A phenylalanine on one of the target's helices, next to a run of β-strand, marked the middle of the site we will be looking at. The target was a LytR/AlgR family response regulator transcription factor from Lachnospira multipara, or possibly one domain of it, and the binder was a 63-residue miniprotein.

The target sequence: MIKIAILNKKKHMLEKLHNIILEYSFRRNIEIIIDEFIHENELYSIKSNHDLIIKQEDLPNETIYKETVFNIIDEFFQTINDSKKYIILKQGLDQKIIKIKDILFIEAFGKLSLVHVLTENRVIESTELLASLEKRLDNKFCRCHRSCLVNLRHVISYNQTHAILITGTKVDISRRKHKFFEEKYNHLSYKK

The starting binder: MKKKKKEIEINLGKKNGGELIARFDGKEITQNLPPDSLDKLSEKEIKKYIKKFFKKVLKVLKK

Predicted starting complex, target first:
């Protein structure tokens, strides 16, 4: 869930900025939680976990540029995507930023992809198809089954029918994919 | 109390310019905007500084 904090001493300026971010949310079809702050010390409390903070201090003319705010949020998302260390998963209108190395495996389930995350044994439902996610992930993921992508980082052993992950989970390897899986797994062993 | 680890902070309209700050795992990246940035810079010029900042952030994230 994307959380944006906004800070301005003047409440009416917070309302204007809030409405700009709501418009962004509507136009981009992205759910955003917007938290308003008048005082900086409230913002930096341990309870404030935000992806992006937009502050406006000492504005002489109460100017807010909608295009600038849109650009900031667009650049934030593009930077996260381009890092190839994170992936932004769509869950309906909600978006979640996940470290790619924390993904165990992804399995197709109807029109959804179920993204299994190492920490907390969480499963994130994505509205993106497995094939689309495969293109956005790094080369350490392997399509070991028509309905499964496995993160080779977390494979501790395998045989002719399945791989075992660091959590003990078994992931099927189809007969057709086994040679490809084996070649990719061995290639990962030689990469620096 | 401990601050959140990953955040991007953009401060527009400070009297002497603005600050763009990103904090990741103990690292801090800063890009300053020129003085009077909201009064003198066009939106296009402000976009250039924002893009420059996020290029720095990307470089750190890729490490």

All the structures and effects that follow were predicted by a model, and although plausible, none was checked by experiment.

That phenylalanine was Phe76. At the start, the binder's first strand paired with the target's backbone from Asp51 to Glu57, while its helix lay along the target helix bearing Ile72, Phe76 and Thr79. Each variant was built from, and compared with, the best design so far, which I will call the template. Substitutions always refer to the binder.

The first variant combined M1D, K3V and E9D, and was predicted to destabilize the complex. Positions 1 and 3 had no steady contact before or after. At position 9, aspartate kept the hydrogen bond to the target's Tyr44 and the salt bridge to Lys55, but no longer packed against Ile53. The shorter reach may have mattered, though it was not tested alone.

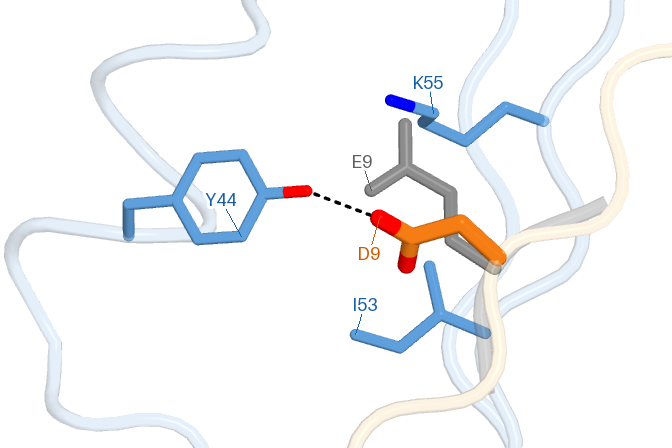
E9D beside the target's Tyr44, Ile53 and Lys55, with the old side chain gray, the new one orange and target residues blue. These views use one predicted model apiece and draw its polar contacts as dashes; a bond that most other predictions lack is treated as absent in the text.

I50P was computed to be strongly unfavorable. Isoleucine had rested on the target's Ile72 and Glu75, and with proline the model could not place the binder reliably. Proline lacks the amide hydrogen a helix needs, so it probably disturbed the binder's helix as well as removing that packing.

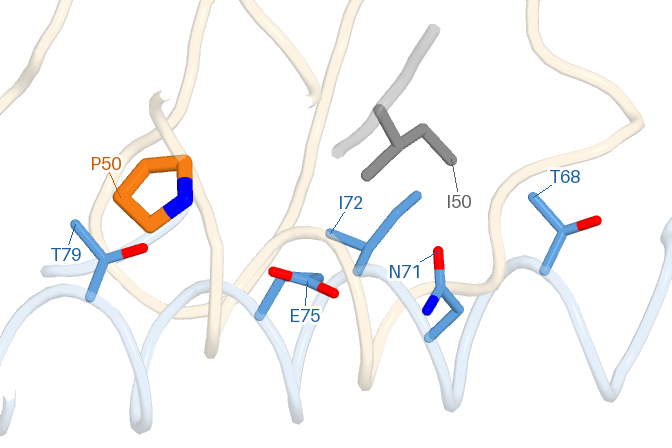
I50P laid onto the template's pose, near the target's Thr68, Asn71, Ile72, Glu75 and Thr79.

With N11W, the prediction was a less stable complex. Tryptophan still lay against the target's Lys55 and Glu57, but lost asparagine's hydrogen bond to Glu57. The backbone bond from the binder's Lys14 to Glu57 also went, suggesting that the bulky ring loosened that end of the strand pairing.

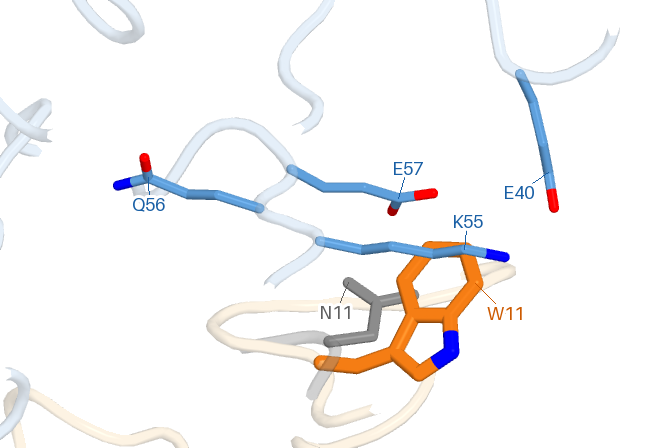
N11W with the target's Glu40, Lys55, Gln56 and Glu57.

K5I was predicted to stabilize the complex, and the variant became the template. The lysine, in the binder's opening loop, had no steady partner, and isoleucine only grazed the target's Ile80, which hardly explains the gain. Small changes elsewhere may have helped: the binder's Ile10 now met the target's Ile54, and its Glu9 no longer sat near the like-charged Glu40, although Asn11 lost its hydrogen bond to Glu57.

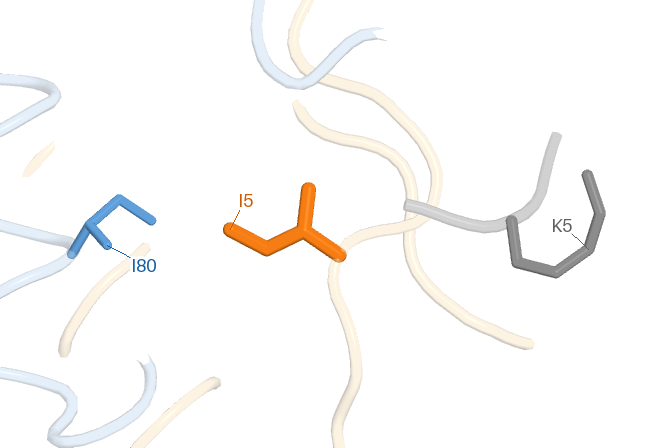
K5I near the target's Ile80, with the old binder laid onto the new pose.

Next came L12F with L38Q, a pair computed to be unfavorable. Leu12 had made backbone hydrogen bonds to the target's Lys55 and Glu57 and packed on Ile72, whereas phenylalanine rested only on Thr68. Gln38 traded packing on the target's Tyr65 for a hydrogen bond to the Asn61 backbone. The whole binder shifted, and its strand paired differently, with Lys6 replacing Ile10 as a backbone partner of the target's Ile53.

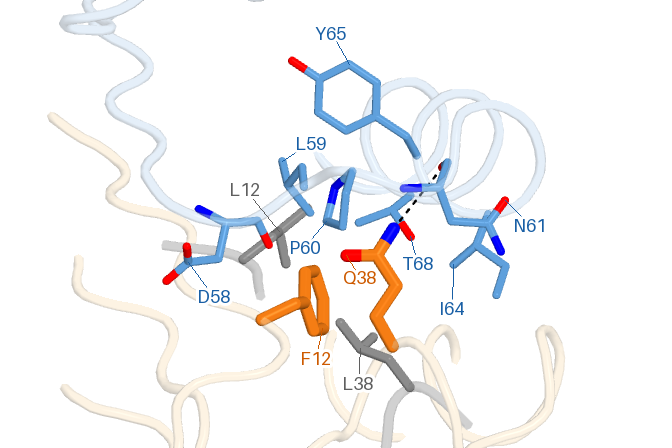
L12F and L38Q with the target's Asp58, Leu59, Pro60, Asn61, Ile64, Tyr65 and Thr68, the old binder laid onto the new pose.

Together, E7L, I8K and E43N were predicted to destabilize the complex severely, leaving no dependable pose. Glu7 had lain against the target's Ile53, Glu43 against Glu67, and Ile8 against Leu52 and Phe76. I would suspect Lys8 most, since burying a charge among such oily side chains is costly, but the substitutions were not separated.

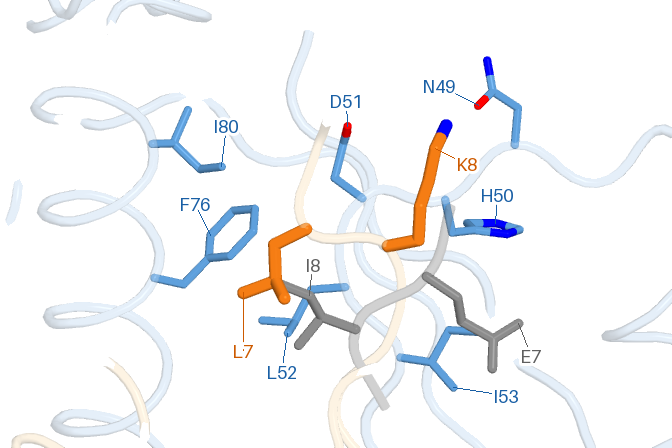
I8K and E7L laid onto the template's pose, with the target's Asn49, His50, Asp51, Leu52, Ile53, Phe76 and Ile80.

For G13W, the computed effect was unfavorable. Glycine had only brushed the target's Glu57 and Leu59, and tryptophan did find packing, on Gln56 and Leu59. However, the binder moved, and its Leu12 lost the backbone bonds to Lys55 and Glu57. The added surface apparently did not make up for the lost pairing.

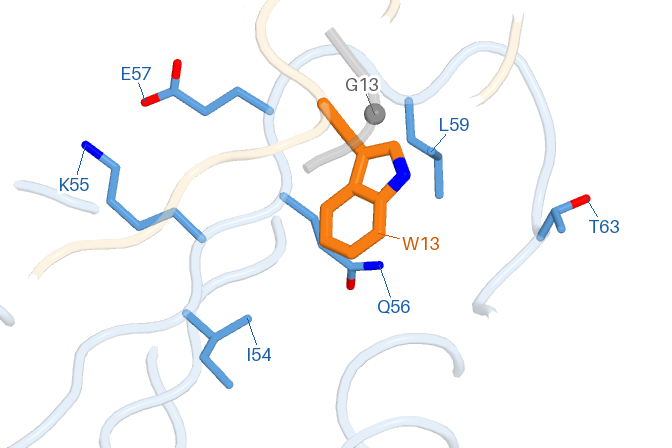
G13W among the target's Ile54, Lys55, Gln56, Glu57, Leu59 and Thr63.

L12F then returned alongside I46P, and the model predicted destabilization. This time Phe12 kept the backbone bonds and packed against the target's Ile54, Gln56, Tyr65, Thr68 and Val69. Position 46 scarcely reached the target's Thr68 as either residue. A proline within the binder's helix could have outweighed the richer packing, but this variant could not clear phenylalanine of blame.

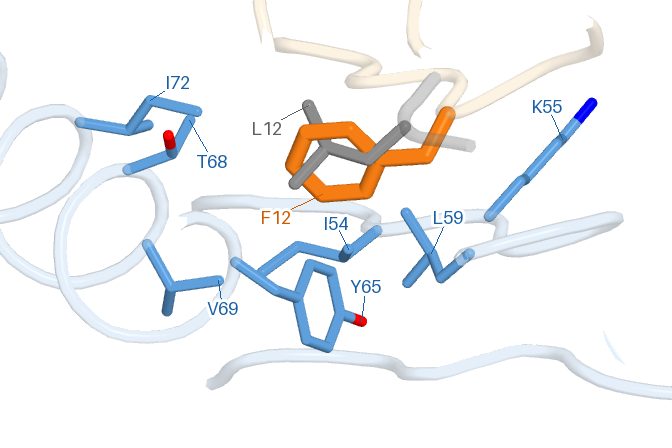
L12F surrounded by the target's Ile54, Lys55, Leu59, Tyr65, Thr68, Val69 and Ile72.

L38F was computed to be essentially neutral, and the template stayed. In this binder loop, phenylalanine preserved leucine's contact with the target's Tyr65 and added Thr68. There seemed to be room for a ring, but little reward for it.

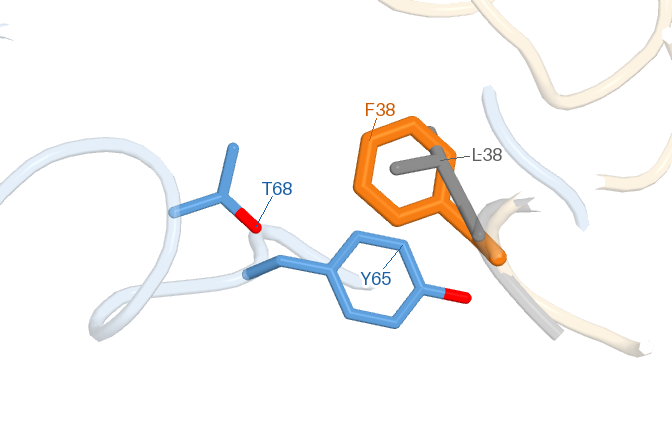
L38F against the target's Tyr65 and Thr68.

K6F, I8V and L38M together were predicted to stabilize the complex, and all were carried forward. In the template, Lys6 had no steady contact, but phenylalanine settled against the target's Phe76, Ile80 and Tyr86, a hydrophobic patch well suited to an aromatic ring. Val8 kept the packing on Leu52 and Phe76 and extended the backbone pairing to Asp51. Met38 rested on the target's Leu59 instead of Tyr65, and the binder's Lys4 came to lie along Asn49, His50 and Asp51. Phe6 offered an appealing explanation, though the credit belonged to the set.

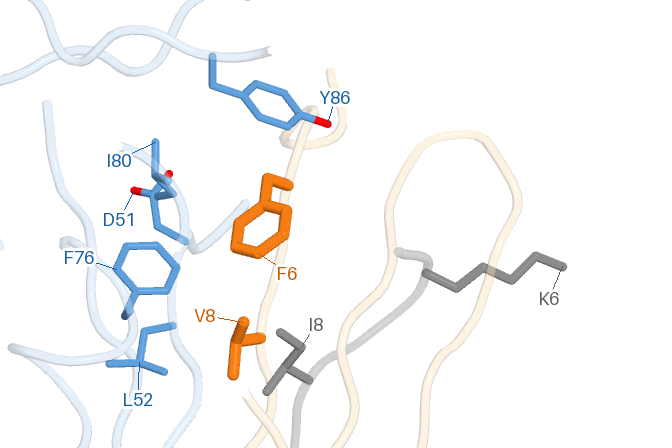
I8V and K6F with the target's Asp51, Leu52, Phe76, Ile80 and Tyr86.

On its own, L12V was computed to be unfavorable. Valine touched the target's Gln56 and held the backbone pairing with Lys55, but lost it with Glu57. The binder's Asp25 also lost a salt bridge to the target's Lys85. Valine generally suits strands, yet here it seemed to support the end of the pairing less well than leucine.

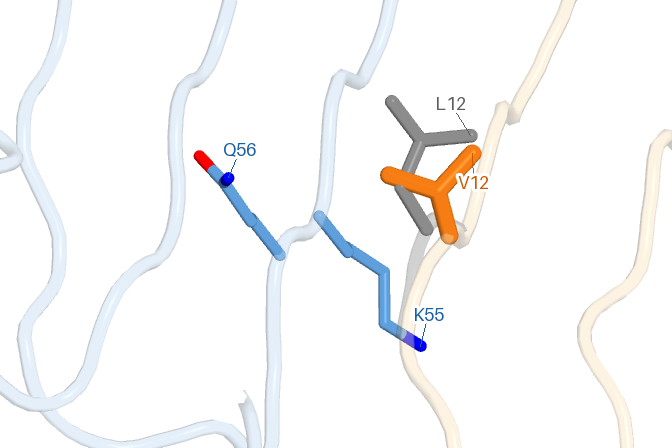
L12V beside the target's Lys55 and Gln56.

Pairing L12M with F24Y gave a predicted loss of stability. Met12 lay on the target's Thr68, without leucine's backbone bonds to Lys55 and Glu57. In the binder's second strand, Tyr24 hydrogen-bonded to the target's Tyr86, which phenylalanine had hardly reached. But the pose shifted and the binder's Lys4 left Asn49, His50 and Asp51, so the new bond came with losses at both ends of the first strand.

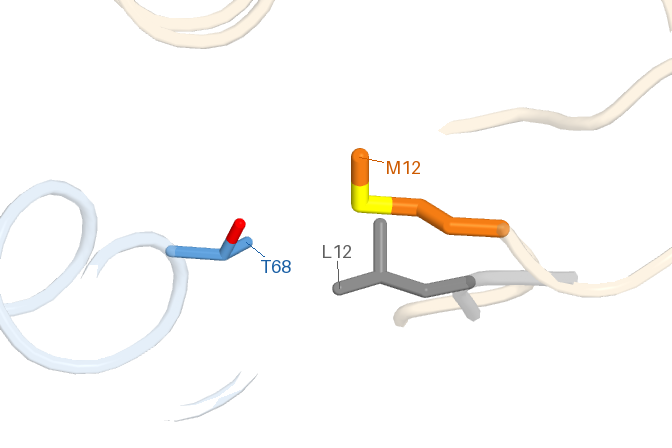
L12M near the target's Thr68, with the old binder laid onto the new pose.

I50R and L61M, both in the binder's helix, were jointly computed to be unfavorable. Arg50 still packed on the target's Ile72 and gained a salt bridge to Glu75, while Met61 kept leucine's contacts with Ser83 and Tyr86. Elsewhere, the binder's Met38 left the target's Leu59, and its Lys47 left Glu67. Perhaps a charged group sat poorly so near the hydrophobic center, though methionine's share was unknown.

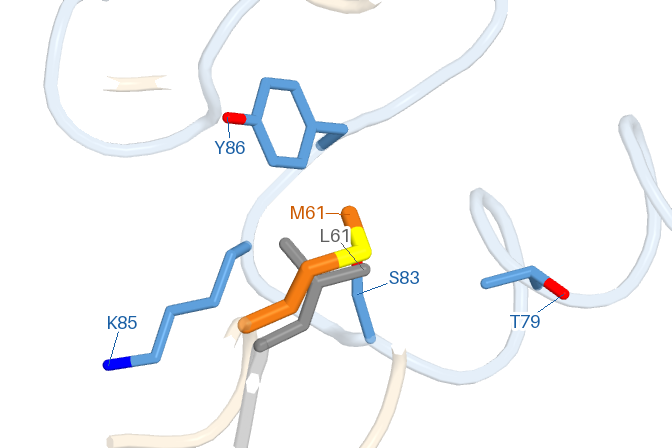
L61M with the target's Thr79, Ser83, Lys85 and Tyr86.

A variant carrying E9D, N11Y and K47Q was predicted to destabilize the complex greatly. Asp9 retained the salt bridge to the target's Lys55 but lost the hydrogen bond to Tyr44. Tyr11 lost asparagine's contact with Lys55, and Gln47 only skimmed Asn71, where lysine had packed on both Glu67 and Asn71. With strand and helix contacts thinned together, the binder shifted and its Lys4 came away.

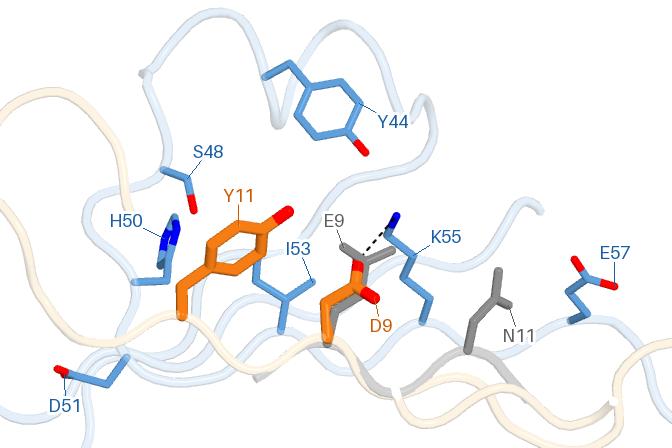
E9D and N11Y with the target's Tyr44, Ser48, His50, Asp51, Ile53, Lys55 and Glu57.

E7Q with K47R was computed to be favorable, and this variant took over as the template. Glu7 had made only glancing contacts, one with the target's acidic Asp51. Glutamine, uncharged and able to donate hydrogen bonds, engaged the backbone of the target's Lys47 and His50 and packed on Ile53. On the binder's helix, Arg47 kept lysine's packing, added the target's Thr68 and formed a salt bridge with Glu67. The binder's Lys4 also gained backbone pairing with the target's Ser48. Either substitution, or both, could have been responsible.

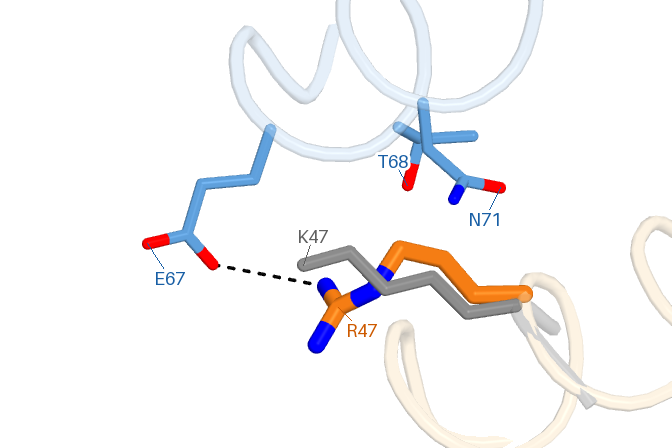
K47R with the target's Glu67, Thr68 and Asn71.

For K3N, L12M and D25F, the model predicted a large destabilization. Position 3 lost only faint contacts, and this time Met12 preserved the backbone bonds. Phe25, however, gave up aspartate's salt bridge to the target's Lys99 and made little contact in return. The binder's Lys4 also let go of the target's Ser48 and His50. These losses were plausible causes, but could not be assigned to one substitution.

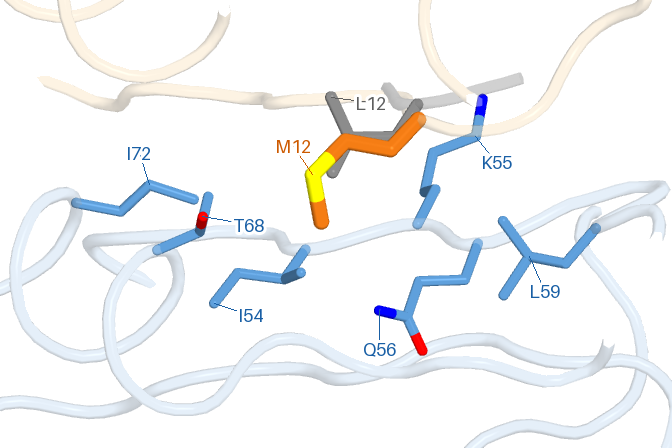
L12M with the target's Ile54, Lys55, Gln56, Leu59, Thr68 and Ile72.

The combination of F6Y, I10T and V57A was computed to be highly unfavorable, and no trustworthy pose emerged. Phe6 had occupied the patch around the target's Phe76, Ile10 had packed on Ile72 from the middle of the paired strand, and Val57 had just reached Thr79. Placing hydroxyl groups at two hydrophobic positions may have been costly, and the smaller alanine may have added to the damage.

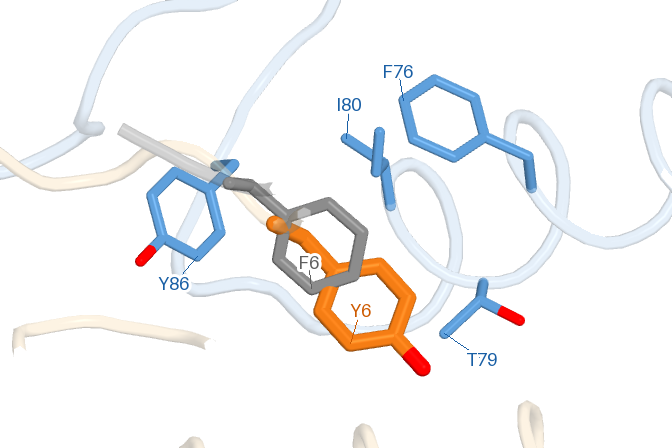
F6Y laid onto the template's pose, with the target's Phe76, Thr79, Ile80 and Tyr86.

The best design overall was therefore the template carrying K5I, K6F, E7Q, I8V, L38M and K47R. Its complex was modelled with confidence and predicted to be far more stable than the starting one.

Its sequence: MKKKIFQVEINLGKKNGGELIARFDGKEITQNLPPDSMDKLSEKEIRKYIKKFFKKVLKVLKK

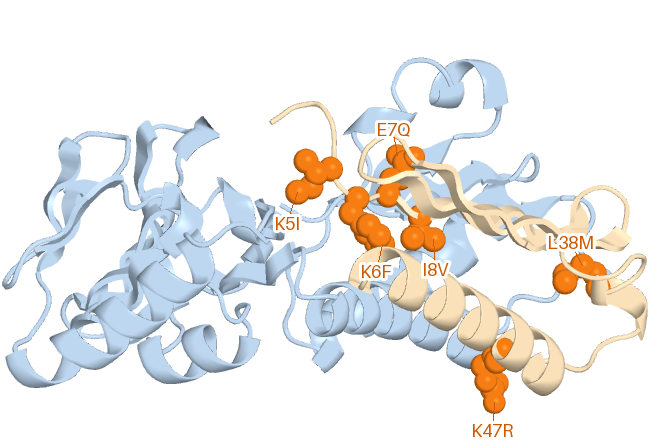
The final complex, with the target pale blue, the binder pale orange and side chains that differ from the start as orange spheres.

So what did this target want? The predictions favored a binder strand paired continuously with the target's backbone from Asp51 to Glu57, with hydrophobic side chains facing the target's helix: phenylalanine at 6, valine or isoleucine at 8, and isoleucine at 10. Leucine at 12 was never bettered. The binder's Ile5 ended up against the target's Tyr86, Ile97, Ile98 and Lys99. On the binder's helix, Ile50, Phe54, Leu58 and Leu61 covered the target's surface from Ile72 to Tyr86, although Phe54 and Leu58 were never varied.

Around that center, the favored design placed matching polar groups: Lys4 by the target's Asp51, Gln7 bonding to target backbone, Glu9 by Lys55, Asp25 by Lys99 and Arg47 by Glu67. Several of these preferences rested on grouped substitutions, so they remain tentative. The predictions argued against proline in the binder's helix, large rings at 11 or 13 and, less certainly, charges or hydroxyls at the hydrophobic positions. Above all, extra side-chain contact did not pay in these models when it came at the expense of the strand pairing.